User: The target is 8-oxo-dGTP diphosphatase from Cytophaga: MTDLPTIAVVCAVIKQQDSYFIAQRSAKMKMPLKWEFPGGKVEKGETNAQAIMREMKEEFDVNVEVIQEHPFYLHQYPNFILQLSPMEVEITSGKLTLKEHANYRWVAVKDLFTYDFSEGDVNIVKALNKRDKALNQ

The starting design is a 65-residue minibinder: LKQYPGLDELFEEMLETFSEFMTDDQIKEAKEKYKETKKKADLPSKESATAFIFEILENIVKNIK

Modelled complex:
């Protein structure tokens, strides 16, 4: 039971000025039209940094540089554990292009909670709100 | 070659969990891969059956997050 296999995933936290990048899942995806911090599976032989750089290129046609890795979250399913590592990144080049997602937005931290996030990403929204409060004190 | 008696039931149970992250085409692919490969696998225990099924499902799911 404590030896369930882990599936490692990463997602992108991108801040520009006072806004965060979020993307809307397509109608064809599971949890359709939910909002998320985009990302995906860490493939065999990849670091978390390599995975998020590849995912951002694949999904949005941009190159990114990792600024820092945030504390991970665990989500236990009956047969595996999903380990989600939010990766704070900066876009270094490329033109944001919707390749798989339905939409994207740049959203101030105070407005993130008005979006219908996938369940797995709600903890990230909470952490960013807490970080913003601390910085403004 | 030996098969865990509950292999098919275990597959359906695990597929139900993973299907939350799969398209209908991926679910079909998983079922086909399972049927094709279980014939060649030596799966005497629940642990070996679980590992076998997990490998199939994890490799097919692409949108887990």
């Amino acid at each position: 039971m404590t030896d369930l296999p882990t599936i490692a995933v990463v997602c992108a936290v991108i801040k520009q000025q006072d806004s965060y990048f979020i993307a809307q899942r397509s109608a064809k995806m599971k949890m359709p039209l939910k909002w998320e911090f985009p990302g995906g599976k860490v493939e065999k032989g990849e670091t978390n940094a390599q995975a998020i750089m590849r995912e951002m290129k694949e999904e949005f046609d941009v190159n990114v540089e990792v600024i820092q890795e945030h504390p991970f979250y665990l989500h236990q399913y009956p047969n595996f554990i999903l380990q989600l590592s939010p990766m704070e990144v900066e876009i270094t080049s490329g033109k944001l292009t919707l390749k798989e997602h339905a939409n994207y937005r740049w959203v101030a931290v105070k407005d993130l909670f008005t979006y219908d996030f996938s369940e797995g990403d709600v903890n990230i929204v909470k952490a960013l709100n807490k970080r913003d409060k601390a910085l403004n004190q | 070659l030996k098969q865990y008696p509950g292999l098919d039931e275990l597959f359906e149970e695990m597929l139900e969990t993973f299907s939350e992250f799969m398209t209908d085409d991926q679910i079909k692919e998983a079922k086909e891969k399972y049927k094709e490969t279980k014939k060649k696998a030596d799966l005497p225990s629940k642990e070996s059956a679980t590992a076998f099924i997990f490998e199939i499902l994890e490799n097919i799911v692409k949108n887990i997050k």

Where do they meet?

Model: The binder's first and third helices cover target Pro5, Ile7, Tyr77, Asn79 and Phe80. Its tail reaches further, placing binder Lys65 beside target Glu36 and Asp121. All structures and binding outcomes here come from computation, not measurement.

User: Call the best design so far the incumbent, and compare each variant with it. What does the binder swap Glu58Leu do?

Model: It is predicted to bind worse. On the third helix, Glu58 rests against target Ile7 and forms a salt bridge with target Lys41. Leucine touches both and keeps a backbone hydrogen bond to that lysine, but cannot pair with its charge, which probably explains the drop. Binder Met22 also loses its backbone hydrogen bond to target Lys30.

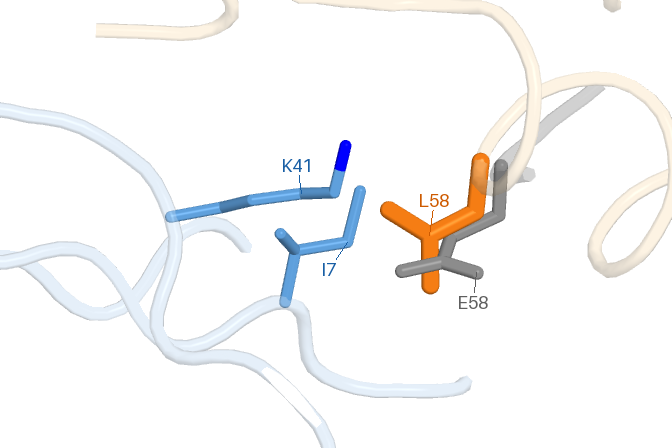
Glu58Leu beside target Ile7 and Lys41, with the old side chain gray, the new one orange and target residues blue. Throughout, dashed lines are the polar contacts of just the one model drawn; the text counts only contacts that most of the models share.

User: And Asn59Asp, next door?

Model: Predicted affinity hardly moves. Asn59 has no stable target contact, and aspartate only grazes target Lys41. Binder Thr17 picks up target Phe80, but the starting design remains the incumbent.

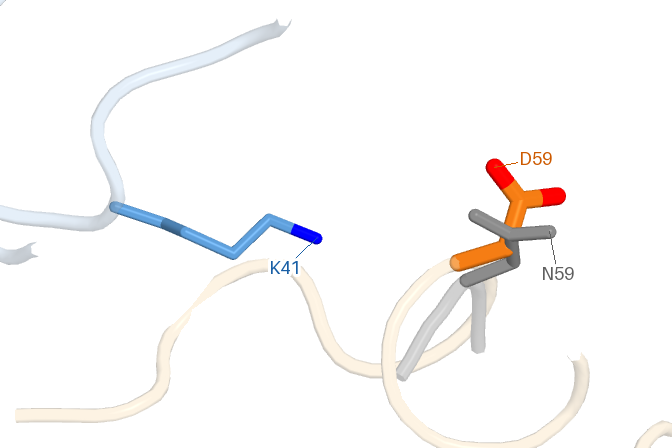
Asn59Asp with target Lys41.

User: What about Met14Phe + Glu20Gln?

Model: The pair is predicted to improve binding and becomes the incumbent. Both swaps lie on the first helix and keep their partners: position 14 sits against target Asn79, while position 20 brushes target Lys30 and Tyr77. Binder Glu13 gains a backbone hydrogen bond to target Asn79, and binder Thr17 meets target Phe80. This variant cannot tell us which swap is responsible.

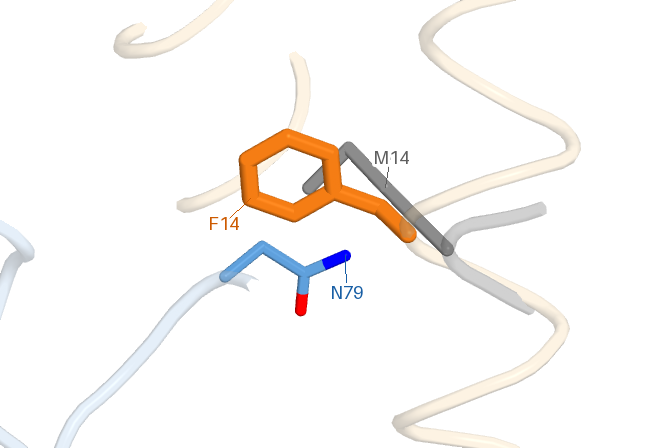
Met14Phe with target Asn79.

User: How does Met22Pro fare?

Model: Predicted affinity falls sharply. Met22, in the loop after the first helix, only skims target Lys30 in the incumbent, yet the proline variant cannot be placed reliably on the target. Proline restricts the backbone and lacks an amide hydrogen, so it may distort this turn.

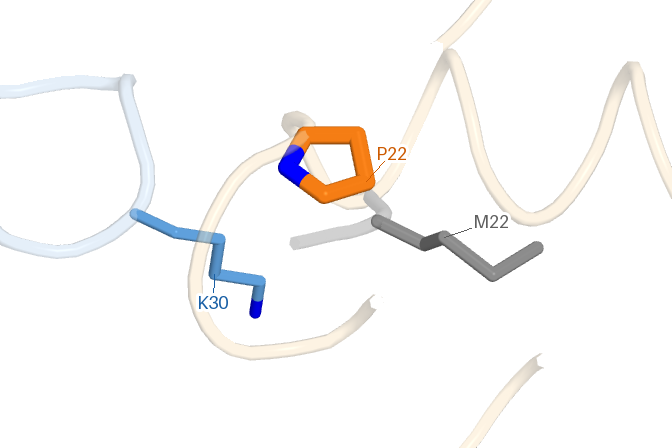
Met22Pro with target Lys30.

User: What does Asn59Asp do on this incumbent?

Model: It again scores about level and is left out. Either side chain makes only glancing contact with target Lys41, apparently too little for a negative charge to help.

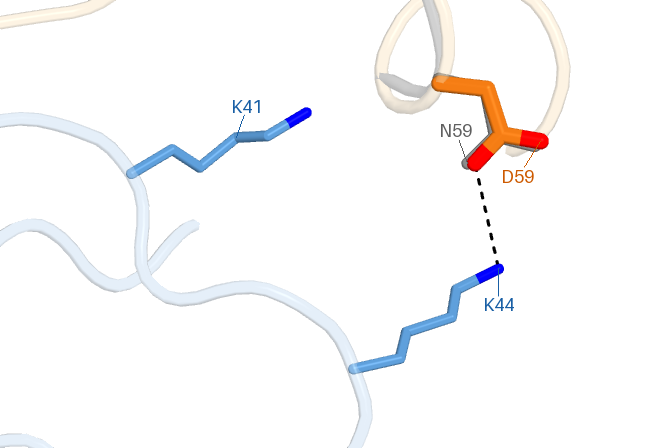
Asn59Asp with target Lys41 and Lys44.

User: And Asn63Asp?

Model: Predicted affinity rises, and the swap is kept. In the binder's tail, Asn63 scarcely reaches target Arg25, whereas the similarly sized aspartate forms a salt bridge with it. That pairing plausibly outweighs a new close approach between two positive charges, binder Lys62 and target Lys41.

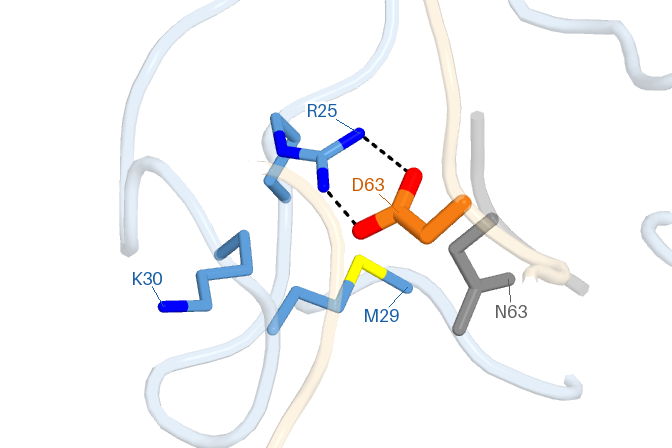
Asn63Asp with target Arg25, Met29 and Lys30.

User: What happens with Phe18Val + Phe21Leu?

Model: This variant scores far below the incumbent. On the first helix, Phe18 lies against target Ile7 and Phe80, and Phe21 against target Tyr77 and Phe80. Without the two rings, no dependable arrangement of the complex emerges. Smaller aliphatic side chains probably underfill this largely aromatic patch, though the swaps' separate effects are unknown.

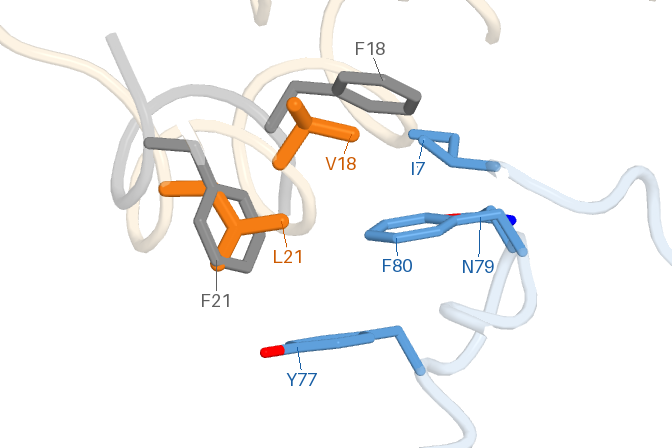
Phe18Val + Phe21Leu with target Ile7, Tyr77, Asn79 and Phe80.

User: What if Phe14Met restores the original residue?

Model: Predicted binding is essentially unchanged, so Phe14 stays. Methionine still touches target Asn79, although binder Glu13 loses its hydrogen bond there and binder Phe21 leaves target Phe80. The ring at 14 thus seems dispensable here, hinting that Gln20 contributes to the earlier gain.

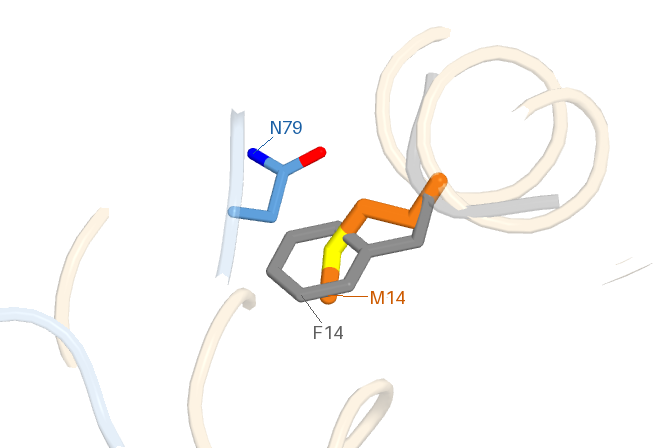
Phe14Met with target Asn79.

User: How about Phe21Trp + Lys62Met?

Model: Together they are predicted to impair binding severely. Tryptophan retains the contacts with target Tyr77 and Phe80. Methionine removes the tail's like-charge approach to target Lys41 and finds no lasting partner. Meanwhile, binder Glu58 loses its salt bridge to that lysine. This loss or tryptophan's bulk could matter, but neither swap can be blamed alone.

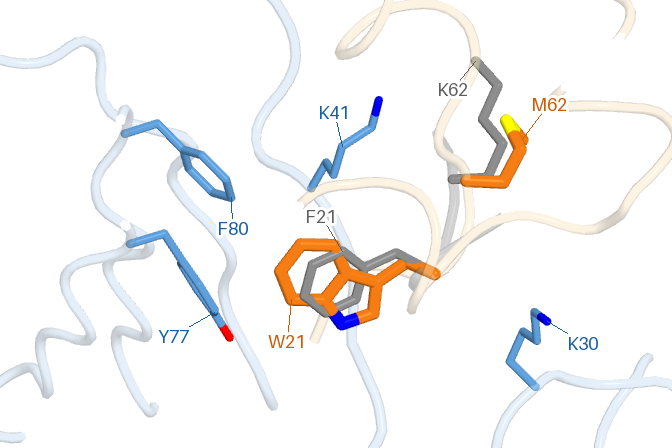
Phe21Trp + Lys62Met with target Lys30, Lys41, Tyr77 and Phe80.

User: And Phe14Ile?

Model: It is predicted to bind much worse. Isoleucine still meets target Asn79, but the surroundings shift. Binder Glu13 loses its hydrogen bond, binder Phe21 its contact with target Phe80, and binder Glu58 its salt bridge. New contacts from binder Gln20 to target Tyr77 and binder Phe54 to target Asn79 evidently do not compensate. Isoleucine branches at the beta carbon, beside the backbone, and may fit this helical position poorly.

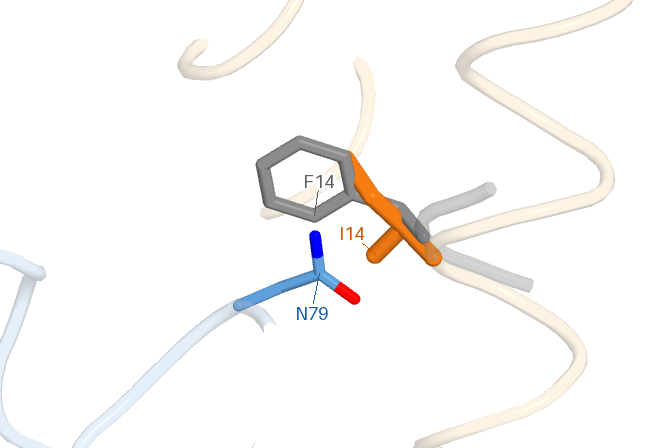
Phe14Ile with target Asn79.

User: What does Thr50Phe do?

Model: It scores above the incumbent and replaces it. Thr50, on the third helix, has no consistent target contact, while phenylalanine reaches target Pro5 and Asn79. Aromatic rings stack well against proline, and the added packing likely accounts for the gain, even though binder Glu13 loses its hydrogen bond and binder Phe21 parts from target Phe80.

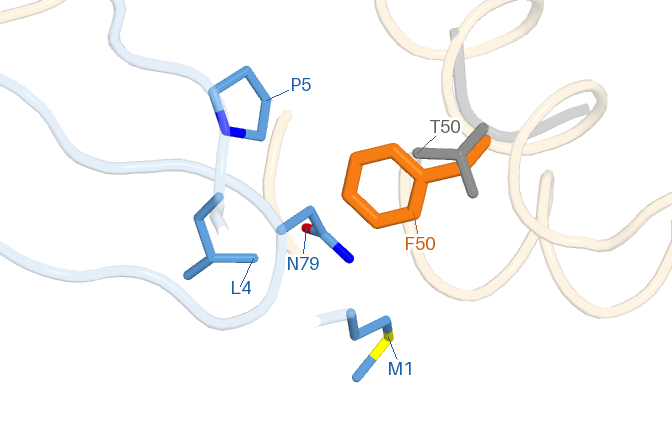
Thr50Phe with target Met1, Leu4, Pro5 and Asn79.

User: And Ser19Thr?

Model: Predicted affinity holds steady, and Ser19 stays. Both residues at this first-helix position only brush target Lys30. Binder Phe21 regains target Phe80 without evident benefit.

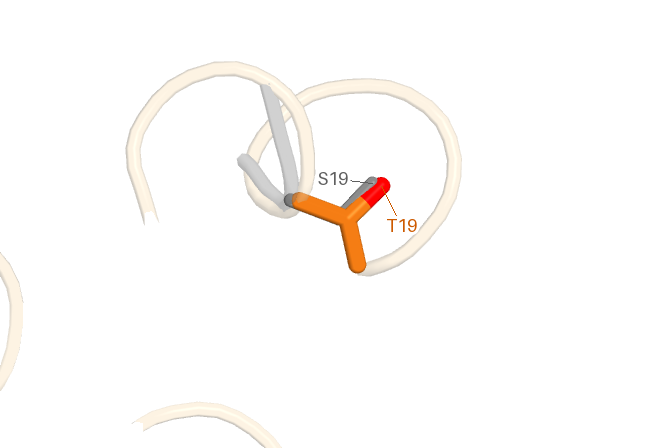
Ser19Thr, with no target residue near enough to draw.

User: What about Met22Leu?

Model: It scores level with the incumbent and is not adopted. Leucine preserves the backbone hydrogen bond that Met22 now makes to target Lys30, and binder Phe21 again touches target Phe80. Alongside the proline result, this suggests that the loop's backbone matters more than its exact side chain.

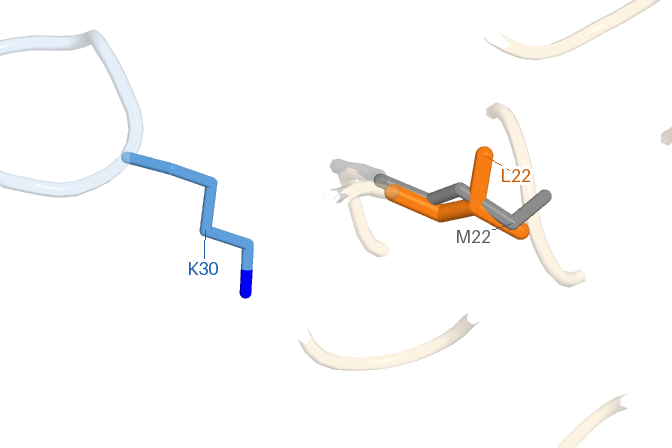
Met22Leu with target Lys30.

User: How does Lys65Met fare?

Model: Predicted affinity falls. The binder's terminal lysine lies along target Val9 and Leu84, forms salt bridges with target Glu36 and Asp121, and hydrogen-bonds to the backbone of target Phe37. Methionine keeps the nonpolar contacts and adds target Cys11, but loses those polar links. The pocket appears to favor a greasy stem with a positive tip.

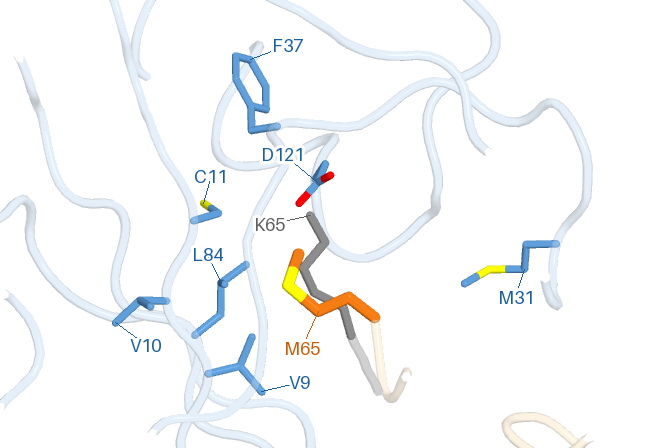
Lys65Met with target residues including Val9, Cys11, Phe37, Leu84 and Asp121.

User: And Gln3Leu + Met22Leu?

Model: The pair is predicted to bind about as well as the incumbent, which stands. Position 3, in the opening loop, engages the target with neither side chain. Leu22 has only a light touch on target Lys30 in place of the hydrogen bond, and binder Ile64 loses target Lys41, at no apparent cost.

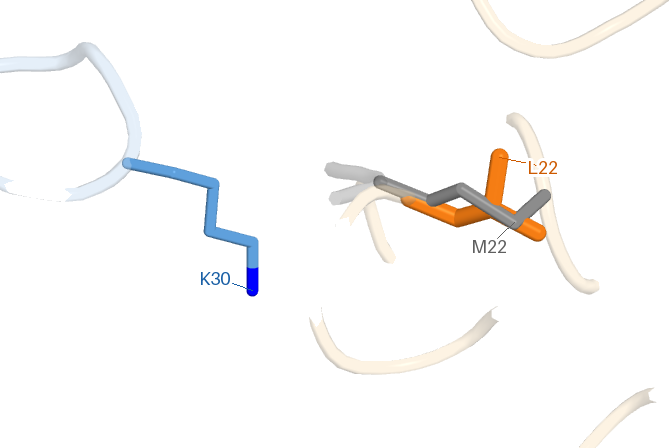
Met22Leu with target Lys30.

User: What happens with Phe14Thr?

Model: It scores far below the incumbent. Threonine still rests on target Asn79, so the contacts do not explain the drop. Like isoleucine, and unlike methionine or phenylalanine, it is beta-branched, which supports the idea that this shape disturbs the helix or its packing.

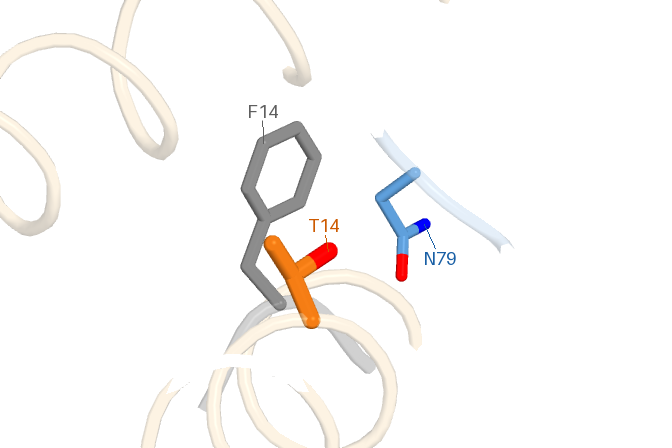
Phe14Thr with target Asn79.

User: How about Ser48Thr?

Model: Predicted binding stays much the same, and the swap is set aside. Neither residue at this third-helix position holds a target contact, so the extra methyl group presumably has little to act on.

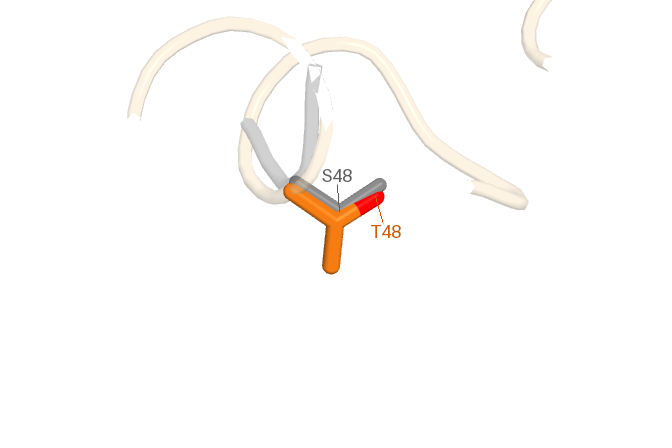
Ser48Thr, with no target residue within drawing range.

User: And Met22Leu + Glu32Arg?

Model: This variant scores roughly even, leaving the incumbent in place. Leu22 keeps the backbone hydrogen bond to target Lys30, while position 32, on the second helix, has no settled target partner with either charge. Binder Phe21 gains target Phe80, and binder Ile64 loses target Lys41.

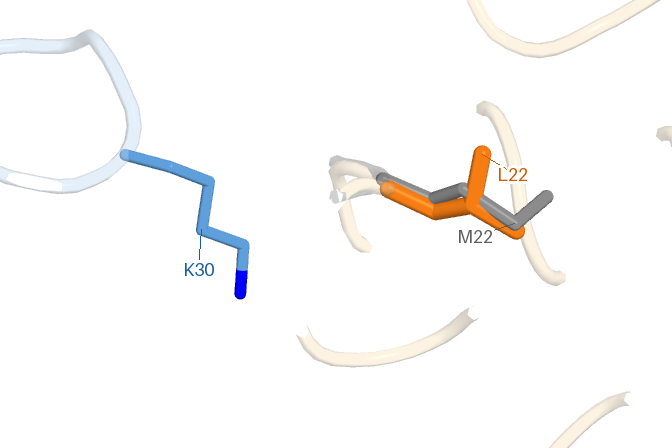
Met22Leu beside target Lys30.

User: Which design is best overall?

Model: The one carrying Met14Phe + Glu20Gln + Thr50Phe + Asn63Asp. It is predicted to bind far better than the start, with a confidently modelled interface.

Its sequence is: LKQYPGLDELFEEFLETFSQFMTDDQIKEAKEKYKETKKKADLPSKESAFAFIFEILENIVKDIK

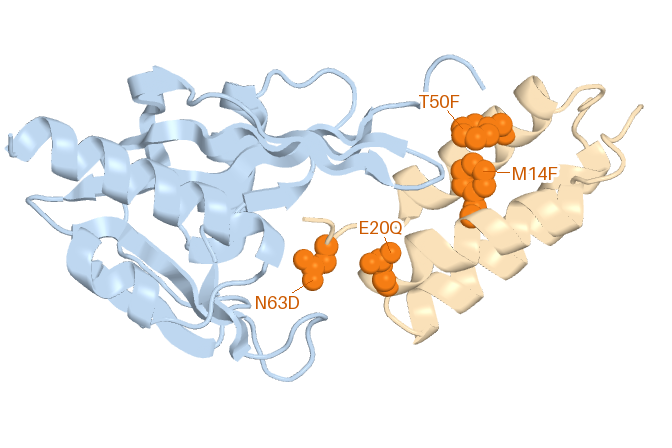
The whole final complex, with the target pale blue, the binder pale orange and side chains that differ from the start as orange spheres.

User: What does this target want from a binder?

Model: The predictions favor aromatic packing bordered by matched charges. Binder Phe18, Phe21, Phe50 and Phe54 cover the surface formed by target Pro5, Ile7, Tyr77, Asn79 and Phe80, and binder Ile64 adds nonpolar packing, though the roles of 54 and 64 rest on contacts alone. Binder position 14 accepts phenylalanine or methionine. For the charges, the favored binder has an acid at 58 for target Lys41, another at 63 for target Arg25, and lysine at 65 for target Glu36 and Asp121.

In the binder, the predictions disfavor beta-branched residues at 14, proline at 22, shrinking the rings at 18 and 21 together, the combination Phe21Trp + Lys62Met, and nonpolar replacements for the charges at 58 and 65. The swaps tried at 3, 19, 32, 48 and 59 make little predicted difference.